Replacements in a nanobody designed against a DUF1788 domain-containing protein

The target, a DUF1788 domain-containing protein from Bacteroidales, had this sequence: MRKKVNIGQLFEETFLKLSSSTFGEGLGGELPIYIQPVPIEQYDEVEVQIPFLIKRLNEVNKSTIEINLYNLCIEMLRESDTLDIILESEKEIDHQILVETLDSILNIDDVIQKIVNQIEASNQVPSIVLFTGVGNAYPMLRSHSILNNIHGLAGDIRFVLIFPGSYNNQQLSLFDCIHDENYYRAHNLNNVTREI

The starting nanobody had this sequence: EVQLVESGGGLVQAGESLRLSCAASGSISSFRLVGWYRQPPGKQREGVAAILSKGTPIYAESVKGRFAISKANAKNTVYLQMNSLRPEDTAVYYCKVWGSLLSYWGQGTQVTVSS

Predicted starting complex, target first:
């Protein structure tokens, strides 16, 4: 039996770390990317907490926006006007053509541009961009693609990925069962200590 | 900025063929998707056929086996060969290109298929 995590306490700790006056300082050559691993079995509780976290961060002047990666992918598919062709043919179209269609529309350069457009549409440059919807976006958009391509946008922005799974020894495991063989220099928020 | 001009529409009898052309003012090879869409009378615009970024064509079920999409990159032109036409194929046909989050549409060409 796996012990339940207190999701409220997890997000209280996340809030305290992200709202710290020293958050994101001292990066040297390190990436401005942070991972908040969350338990898979309690993800419905996680989803409830996300809007409260964002509200609290904005209330303490840590300007924060959410970019839901699943919704972003769906929006791009709709903008291409390919969904009606694909859905109408899905019963008879093979898997390879469906994958090729998704790869054609959800090209990583365009995904990054969509993220940039959402950041620019906010009224002020955010301090924090919170990536959500990671699990639902798989396999249309993998965390690997974001982590390898987002760092050039950082400036003063810090990116936080709400990740259903684990991040140990600098390796990601989506849903604790989809292991990424790559090593990342992103920070595990569970390992970040608060100043006292 | 890309301008698209369709041609080749007209009035035909059921069972006949037409070939639509769409001339682009710029290079179509840079777009991730080029395609044909149609708006039947009193209905919403619907997708007909598209060429994906790797060159693979996809077709709506209603036109598979009867229509063929192609492009000639050197001529910046997209084609739709429409065979075995039916009255339900009557529509305004539009070409479209999409890439880098931008869509460009042509003005449309009327195809009317009489029974």
């Amino acid at each position: 039996m796996r012990k339940k995590v207190n999701i409220g306490q997890l997000f209280e700790e996340t809030f305290l770390k992200l709202s710290s006056s020293t958050f994101g300082e001292g990066l040297g050559g390190e990436l401005p990317i942070y991972i908040q691993p969350v338990p898979i079995e309690q993800y419905d509780e996680v989803e409830v907490q996300i809007p409260f976290l964002i509200k609290r961060l904005n209330e303490v002047n840590k300007s924060t926006i959410e970019i839901n990666l699943y919704n972003l992918c769906i929006e791009m598919l709709r903008e291409s006007d390919t969904l009606d062709i694909i859905l109408e043919s899905e019963k008879e179209i093979d898997h390879q053509i469906l994958v090729e269609t998704l790869d054609s529309i959800l090209n990583i350069d365009d995904v990054i541009q969509k993220i940039v457009n959402q950041i620019e549409a906010s009224n002020q440059v955010p301090s924090i961009v919170l990536f959500t919807g990671v699990g639902n976006a798989y396999p249309m958009l993998r965390s690997h693609s974001i982590l390898n391509n987002i760092h050039g946008l950082a400036g003063d922005i810090r990116f936080v990925l709400i990740f259903p799974g684990s991040y140990n020894n600098q390796q990601l495991s989506l849903f604790d069962c989809i292991h990424d063989e790559n090593y990342y220099r992103a920070h595990n928020l569970n390992n970040v200590t608060r100043e006292i | 900025e890309v301008q698209l001009v369709e041609s080749g529409g007209g009035l035909v009898q059921a069972g006949e063929s037409l070939r639509l052309s769409c001339a682009a003012s710029g290079s179509i090879s840079s777009f991730r998707l080029v395609g044909w869409y149609r708006q039947p009378p009193g209905k919403q615009r619907e997708g007909v056929a598209a060429i994906l970024s790797k060159g693979t064509p996809i077709y709506a079920e209603s036109v598979k086996g009867r229509f063929a999409i192609s492009k000639a990159n050197a001529k910046n032109t997209v084609y739709l060969q429409m065979n075995s036409l039916r009255p339900e194929d009557t529509a305004v046909y539009y070409c479209k290109v999409w890439g880098s989050l931008l869509s460009y549409w042509g003005q449309g060409t009327q195809v009317t298929v009489s029974s």

The site was mostly helical, combining hydrophobic target residues (Met76, Ile85, Ile105) with acidic ones (Glu79, Asp81, Glu100, Asp110). Numbering is sequential along each chain and follows no antibody scheme. All structures and binding effects were computed, and none was measured. Each mutant carried replacements in the nanobody and was compared with the parent sequence, the best design up to that point.

The first mutant combined p.Leu33Met and p.Lys96Val, and the predicted verdict was strongly destabilizing for binding. In the parent sequence, CDR1 Leu33 lay against target Thr82 and Ile105, while CDR3 Lys96 formed a salt bridge with target Asp81 and a hydrogen bond to the Ser80 backbone. Valine can make neither bond, but the mutant could not be placed reliably, and the two effects were not separable.

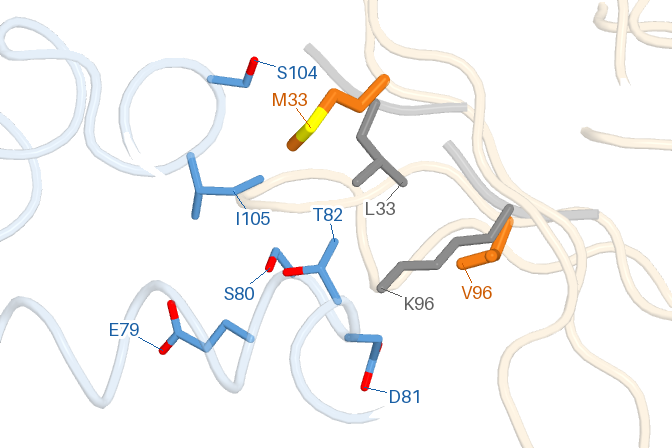
Replacements p.Leu33Met and p.Lys96Val near target Ser80, Asp81, Thr82 and Ile105, with old side chains gray, new ones orange and target residues blue. Dashes in these pictures mark polar contacts in a single prediction; the text goes by what most predictions agree on, which may be fewer bonds.

The p.Ser53Asn mutant looked like a large step backward in the model. CDR2 Ser53 had hydrogen-bonded to target Ser104 through both backbone and side chain. Asparagine is also polar but holds its bonding groups farther out. With no dependable model of this complex, the cause remained uncertain.

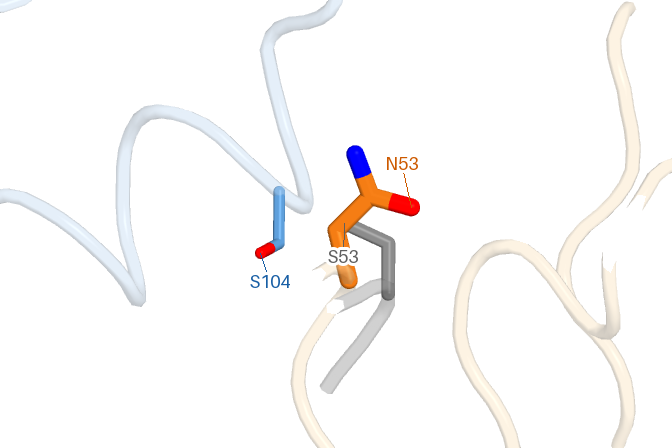
Replacement p.Ser53Asn beside target Ser104.

The predicted effect of p.Ile58Leu was much weaker binding. CDR2 Ile58 had rested on target Ile85, and the mutant adopted no well-defined binding position. Leucine is similarly hydrophobic but branches one carbon farther out, so shape may have mattered here.

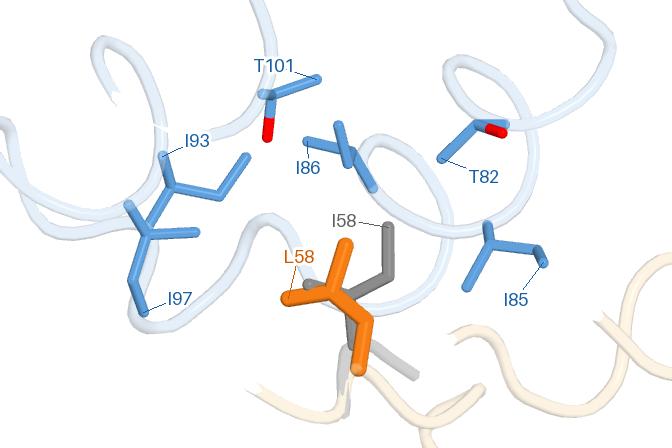
Replacement p.Ile58Leu among target Ile85, Ile86, Ile97 and Thr101.

For p.Lys96Tyr, the computed verdict was strongly destabilizing. No reliable complex emerged. A neutral, rigid ring was probably a poor substitute for a flexible chain that brought a positive charge to target Asp81 and the Ser80 backbone.

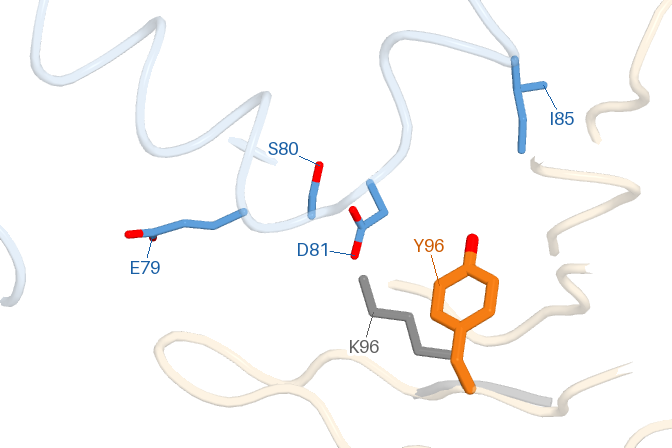
Replacement p.Lys96Tyr near target Glu79, Ser80 and Asp81.

The mutant with p.Leu52Lys and p.Lys54Asp looked far poorer in the prediction. In CDR2, Leu52 had covered target Glu100 and Thr101, and Lys54 had also touched Glu100. The mutant's placement was uncertain. Putting a charge at a packing position and bringing an acid near a glutamate were both plausible costs.

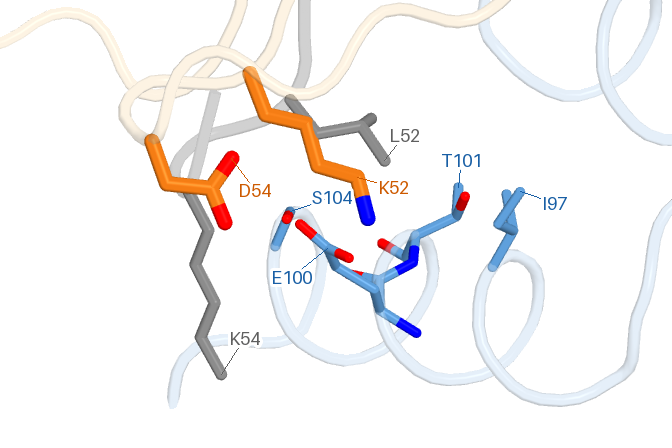
Replacements p.Leu52Lys and p.Lys54Asp near target Ile97, Glu100, Thr101 and Ser104.

The expected effect of p.Lys96Asn was much weaker binding, again without a trustworthy complex. Asparagine can donate hydrogen bonds but is short and uncharged. Together with the valine and tyrosine results, this suggested that the acidic patch around target Asp81 favored lysine's reach and charge.

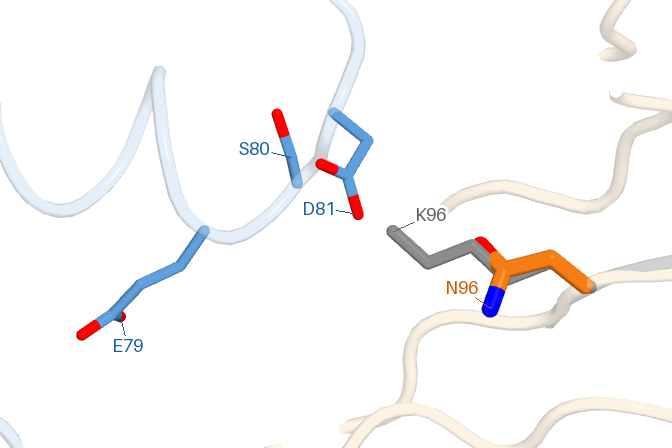
Replacement p.Lys96Asn near target Glu79, Ser80 and Asp81.

For p.Arg32His with p.Ser100Gly, the predicted verdict was stabilizing, and this mutant became the parent sequence. CDR1 Arg32 had contacted target Asn107 and formed a salt bridge with Asp110. His32 stayed against Asn107 and hydrogen-bonded to Asp110 instead. CDR3 position 100 only grazed the target before and after. Nanobody Leu33 gained packing on target Ser104, and nanobody Trp98 on target Met76. A smaller residue at either position may have allowed a closer fit.

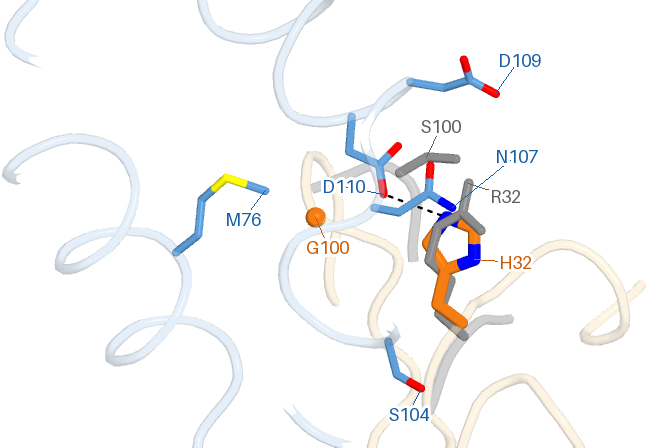
Replacements p.Arg32His and p.Ser100Gly near target Met76, Asn107, Asp109 and Asp110.

The p.Leu102Arg mutant looked like an improvement in the model and was carried forward. Neither side chain at this CDR3 position contacted the target consistently. Hydrogen bonds appeared from nanobody Lys96, Trp98 and Ser103 to target Thr82, the Ile105 backbone and the Glu79 backbone, respectively. Nanobody Tyr37 and Lys96 lost bonds to the target backbone, and Leu33 left target Ile105. The benefit was apparently indirect, perhaps a loop adjustment or long-range attraction to the acidic surface.

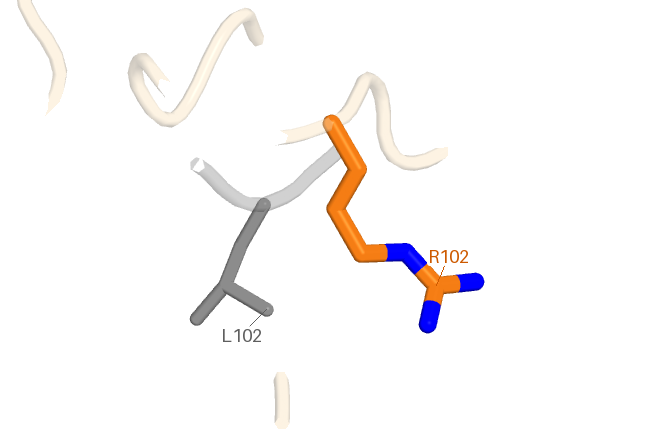
Replacement p.Leu102Arg, with no target residue close enough to be drawn.

The predicted effect of p.Gly100Lys with p.Ser103Arg was weaker binding. Arg103 kept the serine's hydrogen bond to the target Glu79 backbone, and Lys100 bonded to target Asp110 through its own backbone, but neither formed a salt bridge. Despite some new packing elsewhere, nanobody Trp98 lost target Met76 and its bond to the Ile105 backbone. Extra positive charge evidently did not suffice, and the longer side chains may have disturbed CDR3.

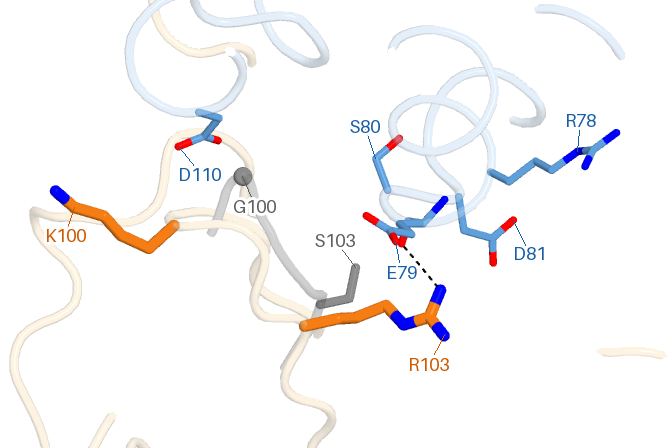
Replacements p.Gly100Lys and p.Ser103Arg near target Glu79, Ser80, Asp81 and Asp110.

For p.Gly99Leu with p.Leu101Gly, the computed verdict was stabilizing, and both entered the parent sequence. Leu99, like the glycine before it, only brushed target Asp110. Leu101 had lain against target Gln113 and Lys114, whereas Gly101 hydrogen-bonded to Lys114 through its backbone. Nanobody Gly100 gained a backbone bond to target Asp110, and framework Tyr37 regained its bond to the target Ser80 backbone. Adjacent glycines may have let the loop present its main chain to these charged residues, although neither replacement was tried alone.

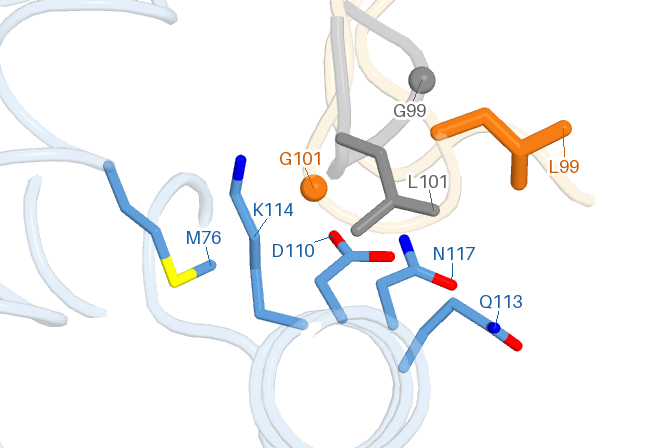
Replacements p.Gly99Leu and p.Leu101Gly near target Asp110, Gln113 and Lys114.

The mutant with p.Leu33Ile and p.Ile58Tyr looked like a step backward in the prediction. Ile33 retained target Ser104 and Ile105 but lost Thr82. Tyr58 kept target Ile86, left Ile85 and reached Ser89, Glu90 and Ile97. Other nanobody residues gained packing on target Ile85 and Ile86, but Tyr37 lost its hydrogen bonds to target Ser80 and Thr82. The larger ring may have shifted the interface, trading polar anchors for broader contact.

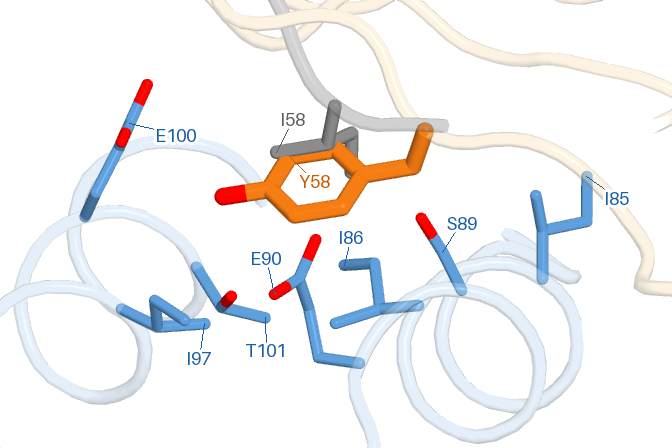
Replacement p.Ile58Tyr among target Ile85, Ile86, Ser89, Glu90 and Ile97.

The expected effect of p.Gly100Thr was much weaker binding. The backbone bond to target Asp110 persisted, and nanobody Lys54 gained packing on target Glu100, so the contacts did not explain the drop. The loop may have needed a backbone conformation that glycine adopts more easily than other residues.

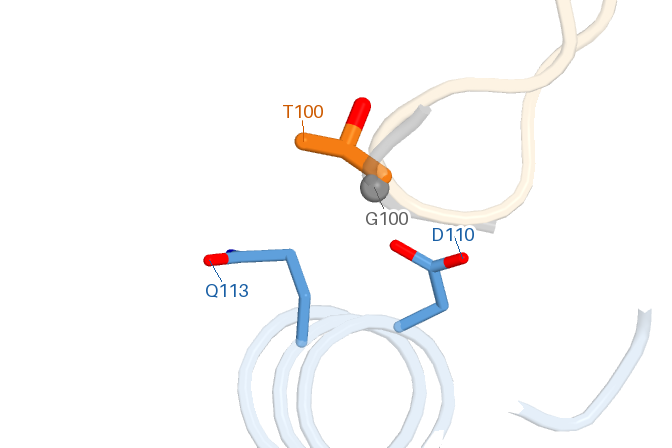
Replacement p.Gly100Thr near target Asp110 and Gln113.

For p.Tyr59Val with p.Gly101Asp, the predicted verdict was strongly destabilizing, and the complex was poorly defined. CDR2 Tyr59 had made only marginal contact with target Ile85, whereas Gly101 had bonded to target Lys114. Aspartate might have paired with that lysine, but it also restricted the backbone and added negative charge near target Asp110.

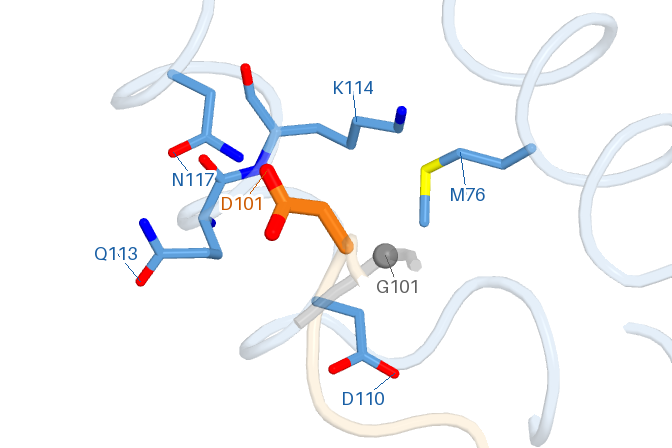
Replacement p.Gly101Asp near target Asp110, Gln113 and Lys114.

The mutant with p.Ser53Leu and p.Tyr59Val looked about even with the parent sequence in the model and was not retained. Leu53 lost the side-chain hydrogen bond to target Ser104 but kept the backbone bond and packing. The serine hydroxyl thus seemed dispensable, and size alone could not explain the asparagine result. Val59 remained marginal at target Ile85, and its apparent tolerance pointed to Asp101 as the likelier cost in the preceding mutant.

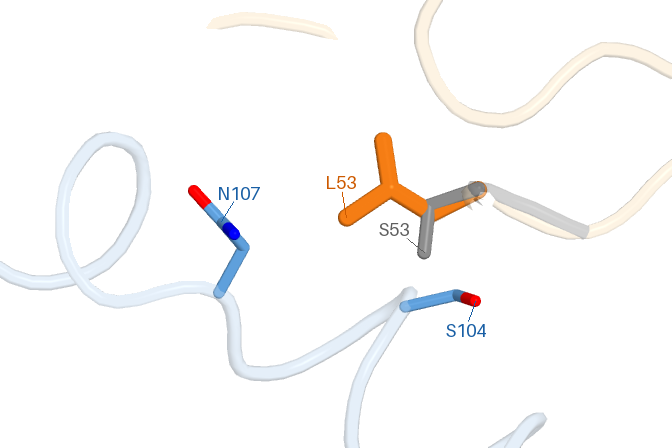
Replacement p.Ser53Leu near target Ser104 and Asn107.

The predicted effect of p.Phe31Tyr with p.Trp98Tyr was weaker binding. CDR1 position 31 had no lasting target contact with either ring. Trp98 had spanned target Met76, Glu79, Ser80 and Ile105. Tyr98 hydrogen-bonded to the Met76 and Ile105 backbones but packed only against Ser80 and Ile105, and nanobody Gly101 lost its bond to target Lys114. The smaller ring probably filled this site less well.

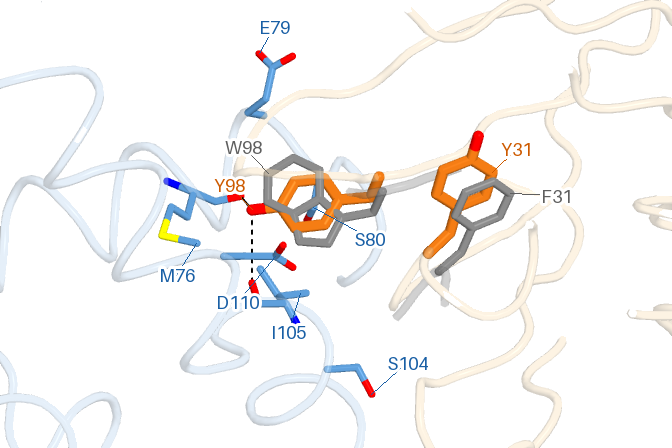
Replacements p.Phe31Tyr and p.Trp98Tyr, shown with target Met76, Glu79, Ser80 and Ile105.

For p.Trp98Tyr with p.Gly100Ser, the computed verdict was strongly destabilizing. Tyr98 again packed only against target Ser80 and Ile105, this time without the Ile105 backbone bond. Ser100 kept the backbone bond to target Asp110 and added contact with Gln113, while nanobody Tyr37 lost its bond to target Ser80. The result was consistent with costs from both a smaller ring and the loss of glycine.

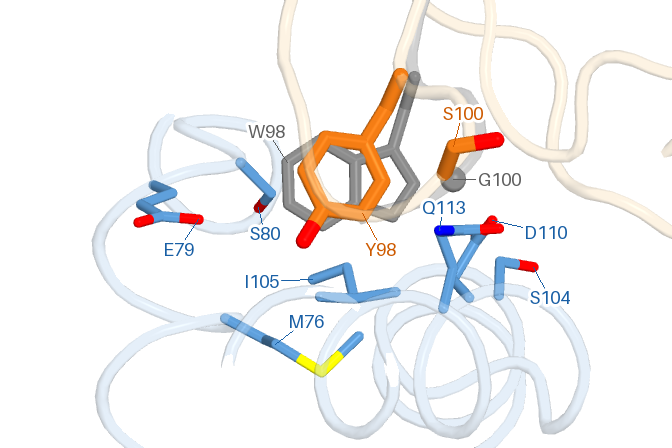
Replacements p.Trp98Tyr and p.Gly100Ser near target Ser80, Ile105, Asp110 and Gln113.

The mutant with p.His32Arg and p.Trp98Leu looked like a step backward in the model. Arg32 formed salt bridges with target Asp109 and Asp110, but Leu98 retained only target Ser80 from the tryptophan's contacts. The backbone bonds of nanobody Gly100 and Gly101 disappeared, as did a salt bridge between framework Glu61 and target Lys91. The new ion pairs apparently did not compensate for these losses.

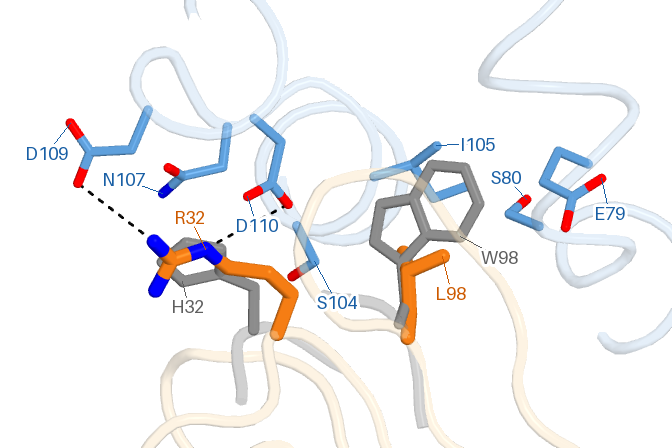
Replacements p.His32Arg and p.Trp98Leu near target Ser80, Ile105, Asp109 and Asp110.

The best design carried p.Arg32His, p.Gly99Leu, p.Ser100Gly, p.Leu101Gly and p.Leu102Arg. It was predicted to bind far better than the starting nanobody, with a confidently modelled interface, and had this sequence: EVQLVESGGGLVQAGESLRLSCAASGSISSFHLVGWYRQPPGKQREGVAAILSKGTPIYAESVKGRFAISKANAKNTVYLQMNSLRPEDTAVYYCKVWLGGRSYWGQGTQVTVSS

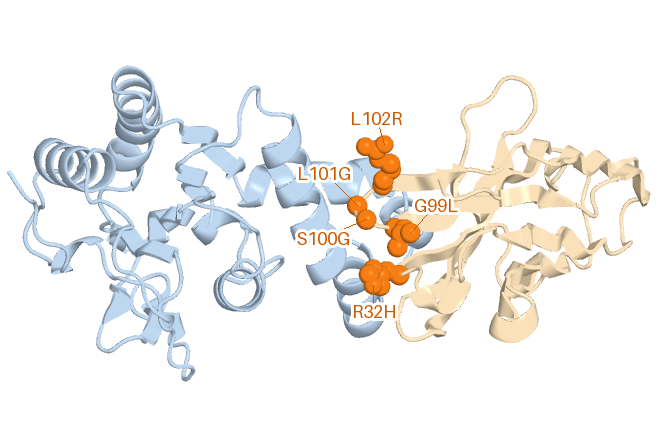
The final complex, with the target pale blue, the nanobody pale orange and side chains that differ from the start as orange spheres.

Overall, the predictions favored a nanobody with tryptophan at position 98, spanning target Met76, Glu79, Ser80 and Ile105, and lysine at 96, hydrogen-bonded to target Ser80 and Thr82 beside the acidic patch. They favored glycines at 100 and 101, whose backbones met target Asp110 and Lys114, and arginine at 102 despite its lack of direct contact. Histidine at 32 suited target Asn107 and Asp110, although it was never assessed alone. Aliphatic nanobody side chains supplied further packing, with Leu33 on target Thr82 and Ile105, Leu52 on target Glu100 and Thr101, and Ile58 on target Ile85 and Ile86. Framework Tyr37 added hydrogen bonds along target Ser80 to Thr82.

The predictions disfavored smaller residues at nanobody position 98, neutral ones at 96, side chains at 100, asparagine at 53, and leucine or tyrosine at 58. Aspartate at 101 and the combination of Lys52 with Asp54 also fared poorly. Several of these preferences rested on paired replacements, but together they suggested that this acidic target rewarded close fit and backbone hydrogen bonds more reliably than added salt bridges.